# Fitting a minibinder to a restriction endonuclease S subunit

How do you cover an oily protein surface that has charged groups scattered along it? That is the problem posed by this site on a Clostridium restriction endonuclease S subunit, where helices and loops present phenylalanine, leucine and methionine alongside lysine and glutamate. Every structure and binding effect here is computed, not measured at the bench.

The target, possibly a single domain of the subunit: MFGDPALNPKGWEKGKIADIVIKTQYGTGSKADEKNGEFKVLRMNNITYNGQWDFSSMKYVDLDEKEQEKYLVYKGEVLFNRTNSKELVGKTAVYKEEEPMAYAGYLVKAIPNERANGEFISTYMNSKYIKSRLLNMAKNIVGMANINAEEFKKIDVYIPPIELQNQFADFVKQVDKLKFEMQNSL

The starting minibinder, 64 residues long: SRRKVKKYFDLKRKGFELAASFYNAGFPMSAKKLLLYSGRDMSELLVLLTKDIIKKIENGEDDD

The predicted pose of the binder on its target:
Amino acid sequence: MFGDPALNPKGWEKGKIADIVIKTQYGTGSKADEKNGEFKVLRMNNITYNGQWDFSSMKYVDLDEKEQEKYLVYKGEVLFNRTNSKELVGKTAVYKEEEPMAYAGYLVKAIPNERANGEFISTYMNSKYIKSRLLNMAKNIVGMANINAEEFKKIDVYIPPIELQNQFADFVKQVDKLKFEMQNSL
Amino acid sequence: SRRKVKKYFDLKRKGFELAASFYNAGFPMSAKKLLLYSGRDMSELLVLLTKDIIKKIENGEDDD
């Protein structure tokens, strides 16, 4: 057992989500339109239970320049669903598209700092361990559960070396690429 | 497709090696999560690969 910090050669660190994100930002409250608007808007139903994207049903929004500074998500940034049923709250995904999209107020954007890769954060948040903890926190809730940005930032996490996180993200990218290639052959 | 089969096995091996790297670095929960993630996604890839091979056989296509 590694009881002495000097004798822990594995280099792991226990922290909070707050230690690995630059900032969090709630999404836009602007009314989404079924057909019209400059930007597609990501909503809670666009993240699957397992942290994948579902773009089959998109709505649209217009944002002025100040709103665009706050309410656009860019490739590599993380979105987590802060408000949903107690079984679904906490769904998390990494945005991977080249074109930015808006995101709605039931989502929180988290921008990783230099100590974390968004793919690691998303996988951790979607883990059975975290989902079980979030469900237990909401067990007496009737209706919509809410995990605000401050509660999100207080979640405990072991922070692997950034190189391991980046190798994991590259593995995920290669798996997704091969899935796309196989699907296009069908 | 021999090329696609090779890619599949290379990725499967990389997933296990990466999980071992997390485990040896003192992150056994991250290693466990990676094994679960890798196993699920690799199973989906195997289904897709199988369908692709079957389609080529049914259409009389040869694989380079």

Each round mutates the incumbent, the best design so far, and is judged against it.

## Round 1: M42G

How does M42G change affinity for the target? Prediction: it probably lowers it sharply.

Met42, in the binder's second helix, only grazes target Val175, yet the variant cannot be placed reliably on the target. So light a contact hardly explains the loss; flexible glycine may instead destabilize the helix.

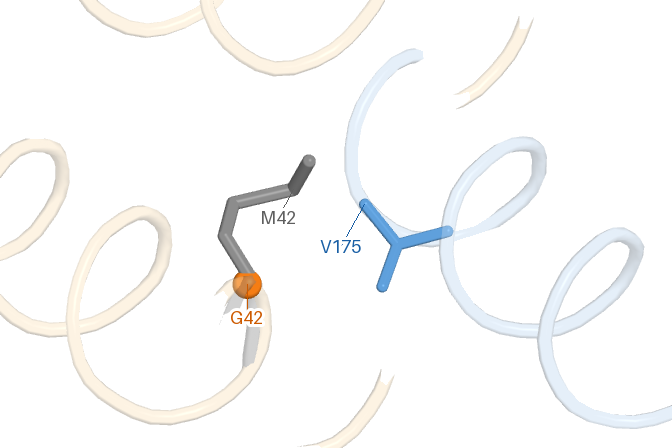
M42G near target Val175, overlaid on the earlier pose, with the old side chain gray, the new residue orange and the target blue. These views use one predicted model apiece and draw its polar contacts as dashes; the description keeps to bonds found in a majority of the models.

## Round 2: L34V

What's the binding verdict on L34V? Prediction: unfavorable, with weaker binding.

Leu34, on the binder's second helix, rests against target Phe168 and Phe171. With valine, no dependable pose emerges. In this starting context, the shorter side chain may reach those rings less well.

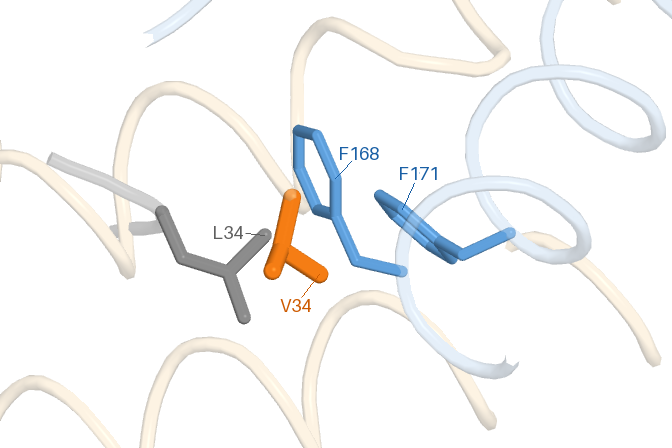
L34V overlaid on the earlier pose, beside target Phe168 and Phe171.

## Round 3: F27N

Which way does binding move with F27N? Prediction: downward.

Phe27, in the loop between the binder's helices, nestles against target Trp12, Ile159, Pro160 and Pro161. The variant's placement is uncertain, but small, polar asparagine plausibly suits this nonpolar patch poorly.

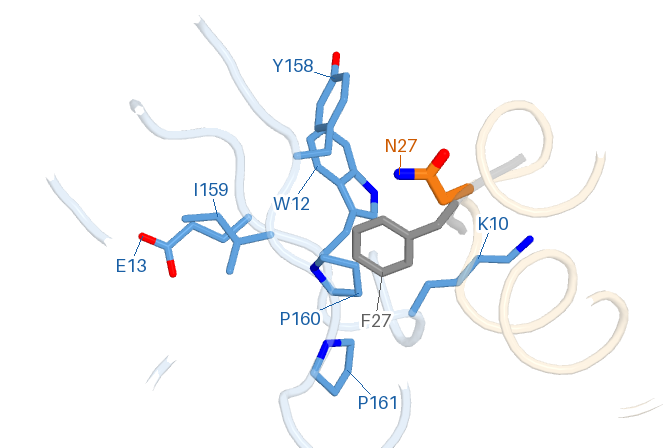
F27N overlaid on the earlier pose, near target Trp12, Ile159, Pro160 and Pro161.

## Round 4: A25S, F27N, K51I

What do A25S, F27N and K51I do to affinity? Prediction: they probably reduce it greatly.

In the incumbent, Ala25 brushes target Lys10, Trp12 and Leu164, while the binder's Lys51 lies against target Leu186. Again no trustworthy pose results. Losing the binder's Phe27 likely contributes, but the other mutations' effects cannot be separated.

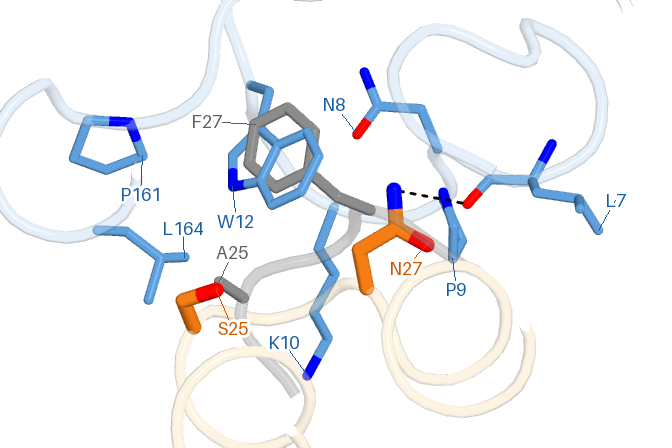
F27N and A25S near target Lys10, Trp12, Pro161 and Leu164.

## Round 5: K4L, D52V

What's the verdict on K4L with D52V? Prediction: favorable, with stronger binding.

On the binder's first helix, Leu4 trades lysine's hydrogen bond to target Ser185 for packing against Glu181. On the second, Asp52 hardly reaches target Ser185 and Leu186, whereas Val52 sits against both and against Met182, a plausibly better match for these largely nonpolar neighbors.

Binder Arg3 gains a salt bridge to target Glu181, while binder Asp41 loses its bridge to Lys179 and binder Lys51 eases off Leu186. The mutations share the credit, and both enter the new incumbent.

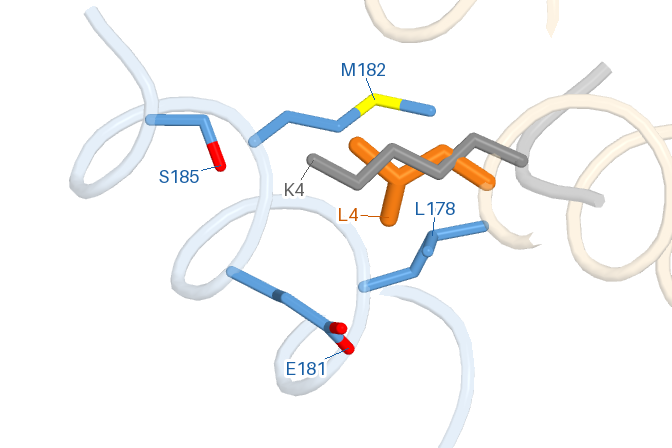
K4L with target Leu178, Glu181, Met182 and Ser185.

## Round 6: P28I, S30N, K33V

In which direction do P28I, S30N and K33V shift binding? Prediction: neither, to any real extent.

Early in the binder's second helix, Ile28 gives up proline's contact with target Trp12. Asn30 exchanges serine's contact with target Phe2 for Phe120 and a hydrogen bond to the Tyr158 backbone. Val33 meets target Ser127, where lysine had no stable partner. Gains and losses may cancel, and the incumbent stays.

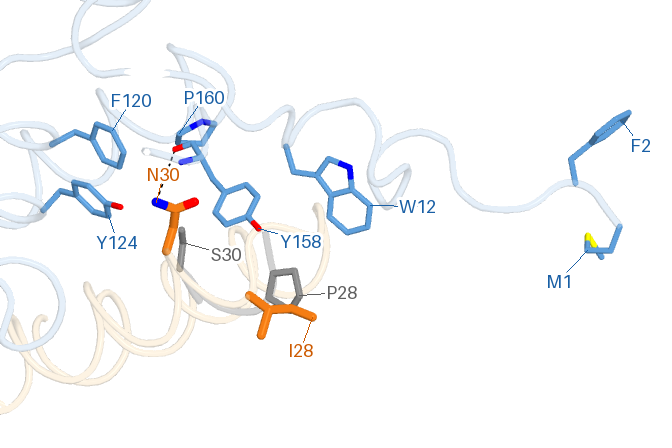
S30N and P28I with target Phe2, Trp12, Phe120 and Tyr158.

## Round 7: F27M

How does F27M affect affinity? Prediction: it probably leaves it about the same.

Methionine keeps the loop against target Trp12 and Pro160 but releases Ile159 and Pro161, and binder Phe22 loses target Phe168. Set beside asparagine, this suggests that a sizable nonpolar group matters more than a ring. The incumbent keeps Phe27.

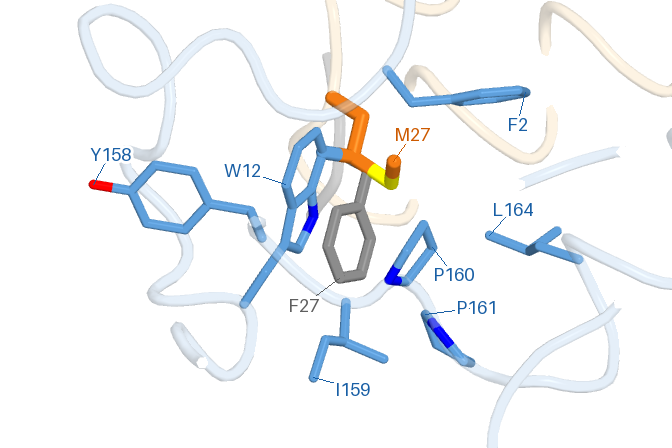
F27M with target Trp12, Ile159, Pro160 and Pro161.

## Round 8: K51E

What's the binding verdict on K51E? Prediction: indifferent, with no real change.

Lysine and glutamate alike only skim target Leu186, which may be why reversing the charge matters so little. The mutation is not kept.

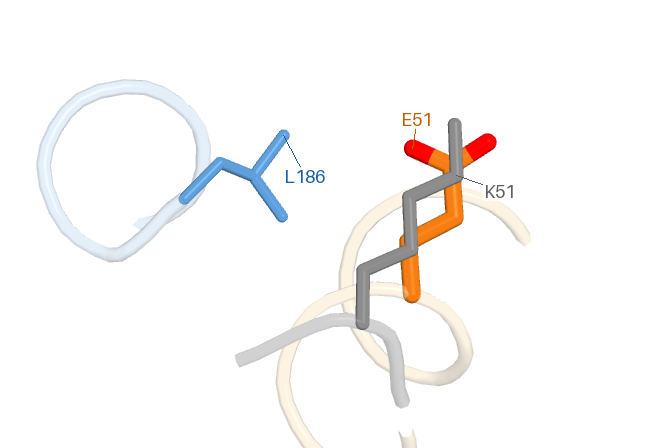
K51E beside target Leu186.

## Round 9: L34K

Which way does binding go with L34K? Prediction: it deteriorates.

Binder Leu34 leans on target Phe168, but lysine finds no lasting partner. The pose shifts, and binder Phe27 loses target Ile159, though some packing appears elsewhere. A charged group is probably unwelcome against this aromatic surface.

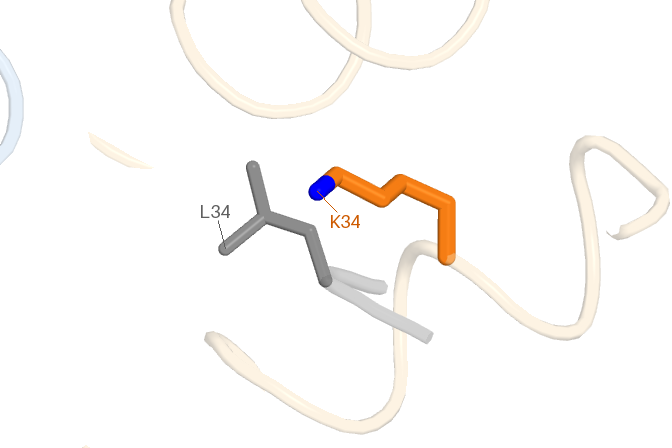
L34K, with the old binder overlaid on the new pose and no target residue close enough to draw.

## Round 10: K55R

How does K55R change affinity? Prediction: probably very little.

Late in the binder's second helix, arginine preserves lysine's packing against target Leu186, while the hydrogen bond moves from that residue's backbone to Ser185's. The two long, positive side chains seem interchangeable, and Lys55 stays.

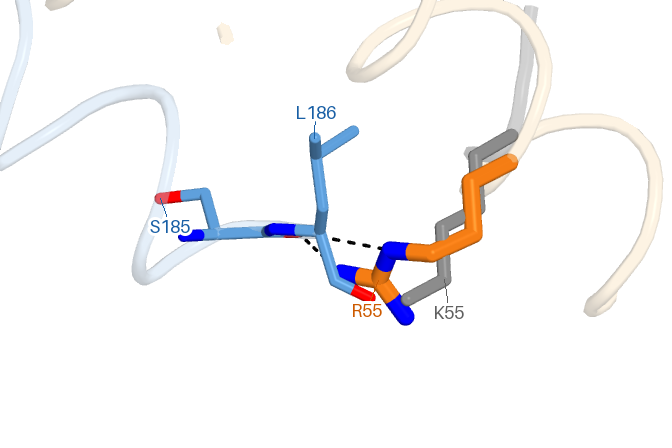
K55R with target Ser185 and Leu186.

## Round 11: L34V, L36E, D41E

What's the verdict on L34V, L36E and D41E together? Prediction: favorable, with tighter binding.

Along the binder's second helix, Val34 retains leucine's contact with target Phe168, and Glu36 just reaches target Lys128, where leucine had no regular contact. Asp41 only grazes target Val175; Glu41, one carbon longer, packs against it and forms a salt bridge with Lys179. Binder Tyr37 also gains target Phe168 and Val172.

L34V alone hurts the starting design, so its companions or the altered background may compensate. All three mutations carry forward.

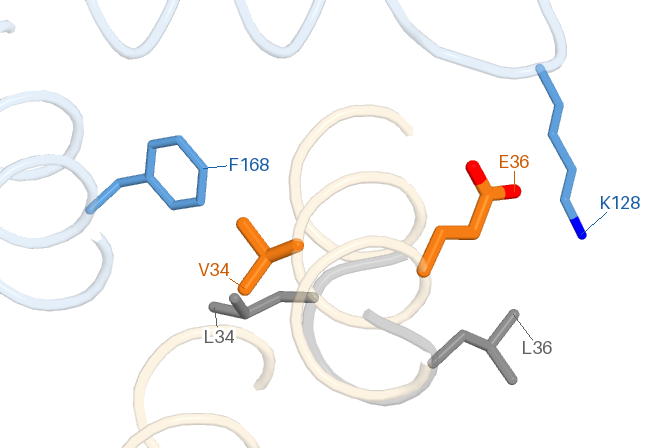
L34V and L36E with target Lys128 and Phe168.

## Round 12: S38Y

Where does S38Y take binding? Prediction: neither up nor down appreciably.

Both serine and tyrosine lie against target Phe171 from the binder's second helix, and binder Phe27 picks up target Leu164. The ring apparently fits without adding much, so Ser38 remains.

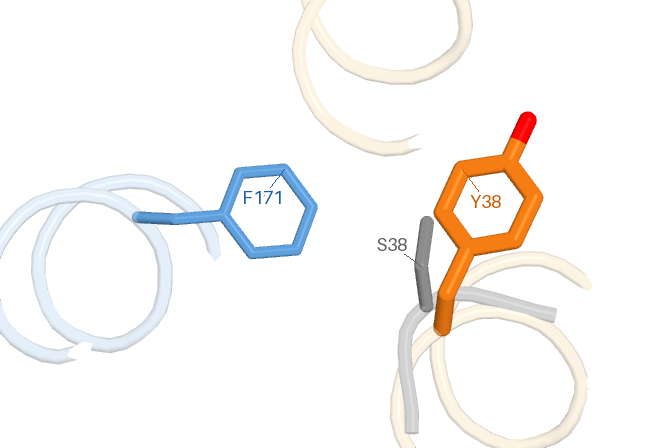
S38Y beside target Phe171.

## Round 13: K14Q, F22M, K55L

How do K14Q, F22M and K55L alter affinity? Prediction: they probably leave it much as it is.

On the binder's first helix, Gln14 keeps target Phe171 but loses the hydrogen bond to Gln174, and Met22 keeps target Leu164 but loses Pro160 and Phe168. Binder Leu55 still touches target Leu186, without lysine's hydrogen bond. The contacts do not explain why these losses cost so little. The incumbent holds.

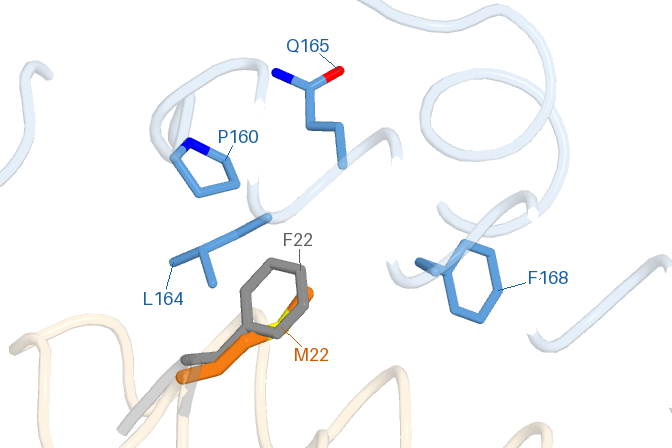
F22M with target Pro160, Leu164, Gln165 and Phe168.

## Round 14: S38I, K51I, E61D

What's the binding verdict on S38I, K51I and E61D? Prediction: no meaningful difference.

Binder Ile38 meets target Phe171 as serine does, and Ile51 settles more fully against target Leu186. Position 61, in the binder's tail, has no consistent contact either way. The extra nonpolar surface brings no evident benefit, and none of these is kept.

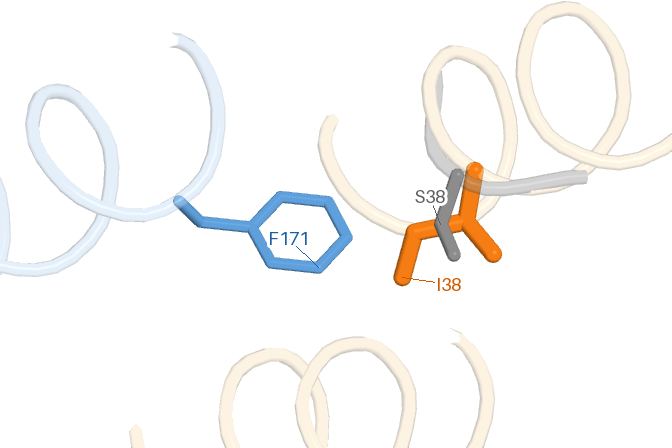
S38I beside target Phe171.

## Round 15: Y8F, F22R, L45F

Which direction does binding take with Y8F, F22R and L45F? Prediction: steeply downward.

Binder Phe8, like tyrosine, only brushes target Leu178 and Met182. Arg22 touches target Leu164 and hydrogen-bonds to its backbone, but abandons Pro160 and Phe168. Phe45 gains target Val175 and loses Met182, which binder Val52 also releases. Charge in a nonpolar patch or disturbed packing around Met182 could be responsible; neither is tested alone.

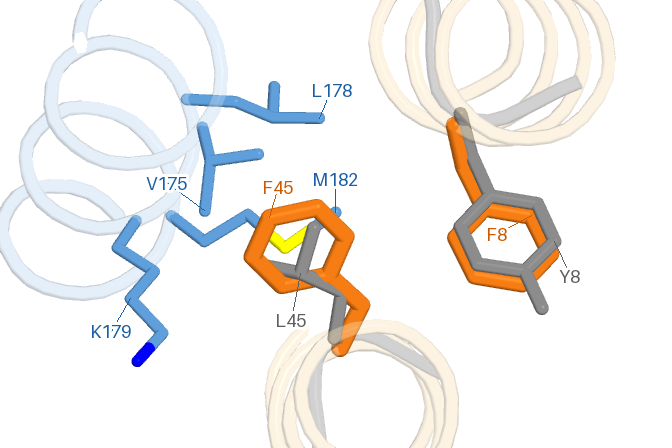
L45F and Y8F with target Val175, Leu178, Lys179 and Met182.

## Round 16: K33V

How does K33V change affinity? Prediction: it probably raises it substantially.

In this incumbent, Lys33 already lies against target Tyr124 and Ser127. Valine keeps both and adds Thr123. Nearby, binder Met29 moves from target Trp12 to Tyr129, and binder Ser30 gains target Phe120. A compact, uncharged side chain may let this stretch seat more snugly.

The same mutation brings no net gain in round 6, where its companions or the earlier background may mask the benefit. This time it is kept.

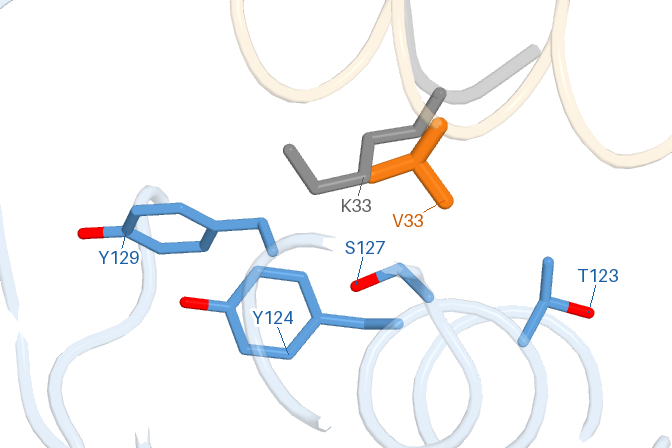
K33V with target Thr123, Tyr124, Ser127 and Tyr129.

## What this target wants

The best design carries K4L, K33V, L34V, L36E, D41E and D52V, and is predicted to bind far better than the start.

Its sequence: SRRLVKKYFDLKRKGFELAASFYNAGFPMSAKVVLEYSGREMSELLVLLTKVIIKKIENGEDDD

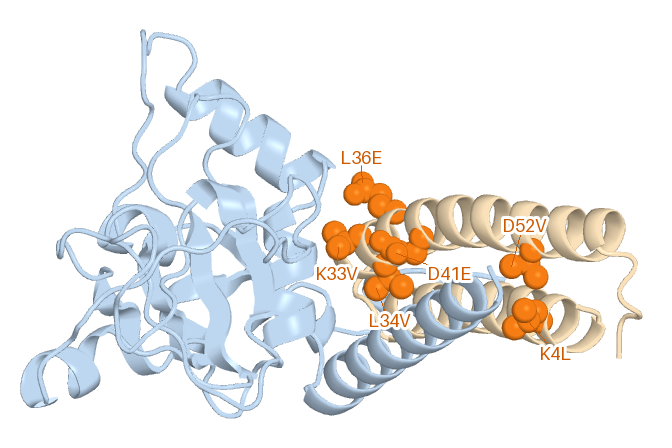
The final complex, with the target pale blue, the binder pale orange and side chains that differ from the start as orange spheres.

The predictions favor a long nonpolar face. Binder Leu11, Leu18, Phe22, Val34 and Tyr37 cover the target helix around Phe168 and Phe171, while binder Leu45, Leu48, Leu49 and Val52 gather around target Met182. Binder position 27 does best with a sizable hydrophobic group, phenylalanine or methionine, and valine at 33 gives the only gain traceable to a single mutation.

Charged side chains fit where they have partners: binder Arg3 and Lys7 with target Glu181, and binder Glu41 and Glu44 with target Lys179. Binder positions 38, 51 and 55 appear tolerant.

In the binder, the predictions argue against glycine at 42, asparagine at 27, lysine at 34, and the combination of Y8F, F22R and L45F. They also favor judging each mutation in context, since L34V and K33V both fare differently in different company.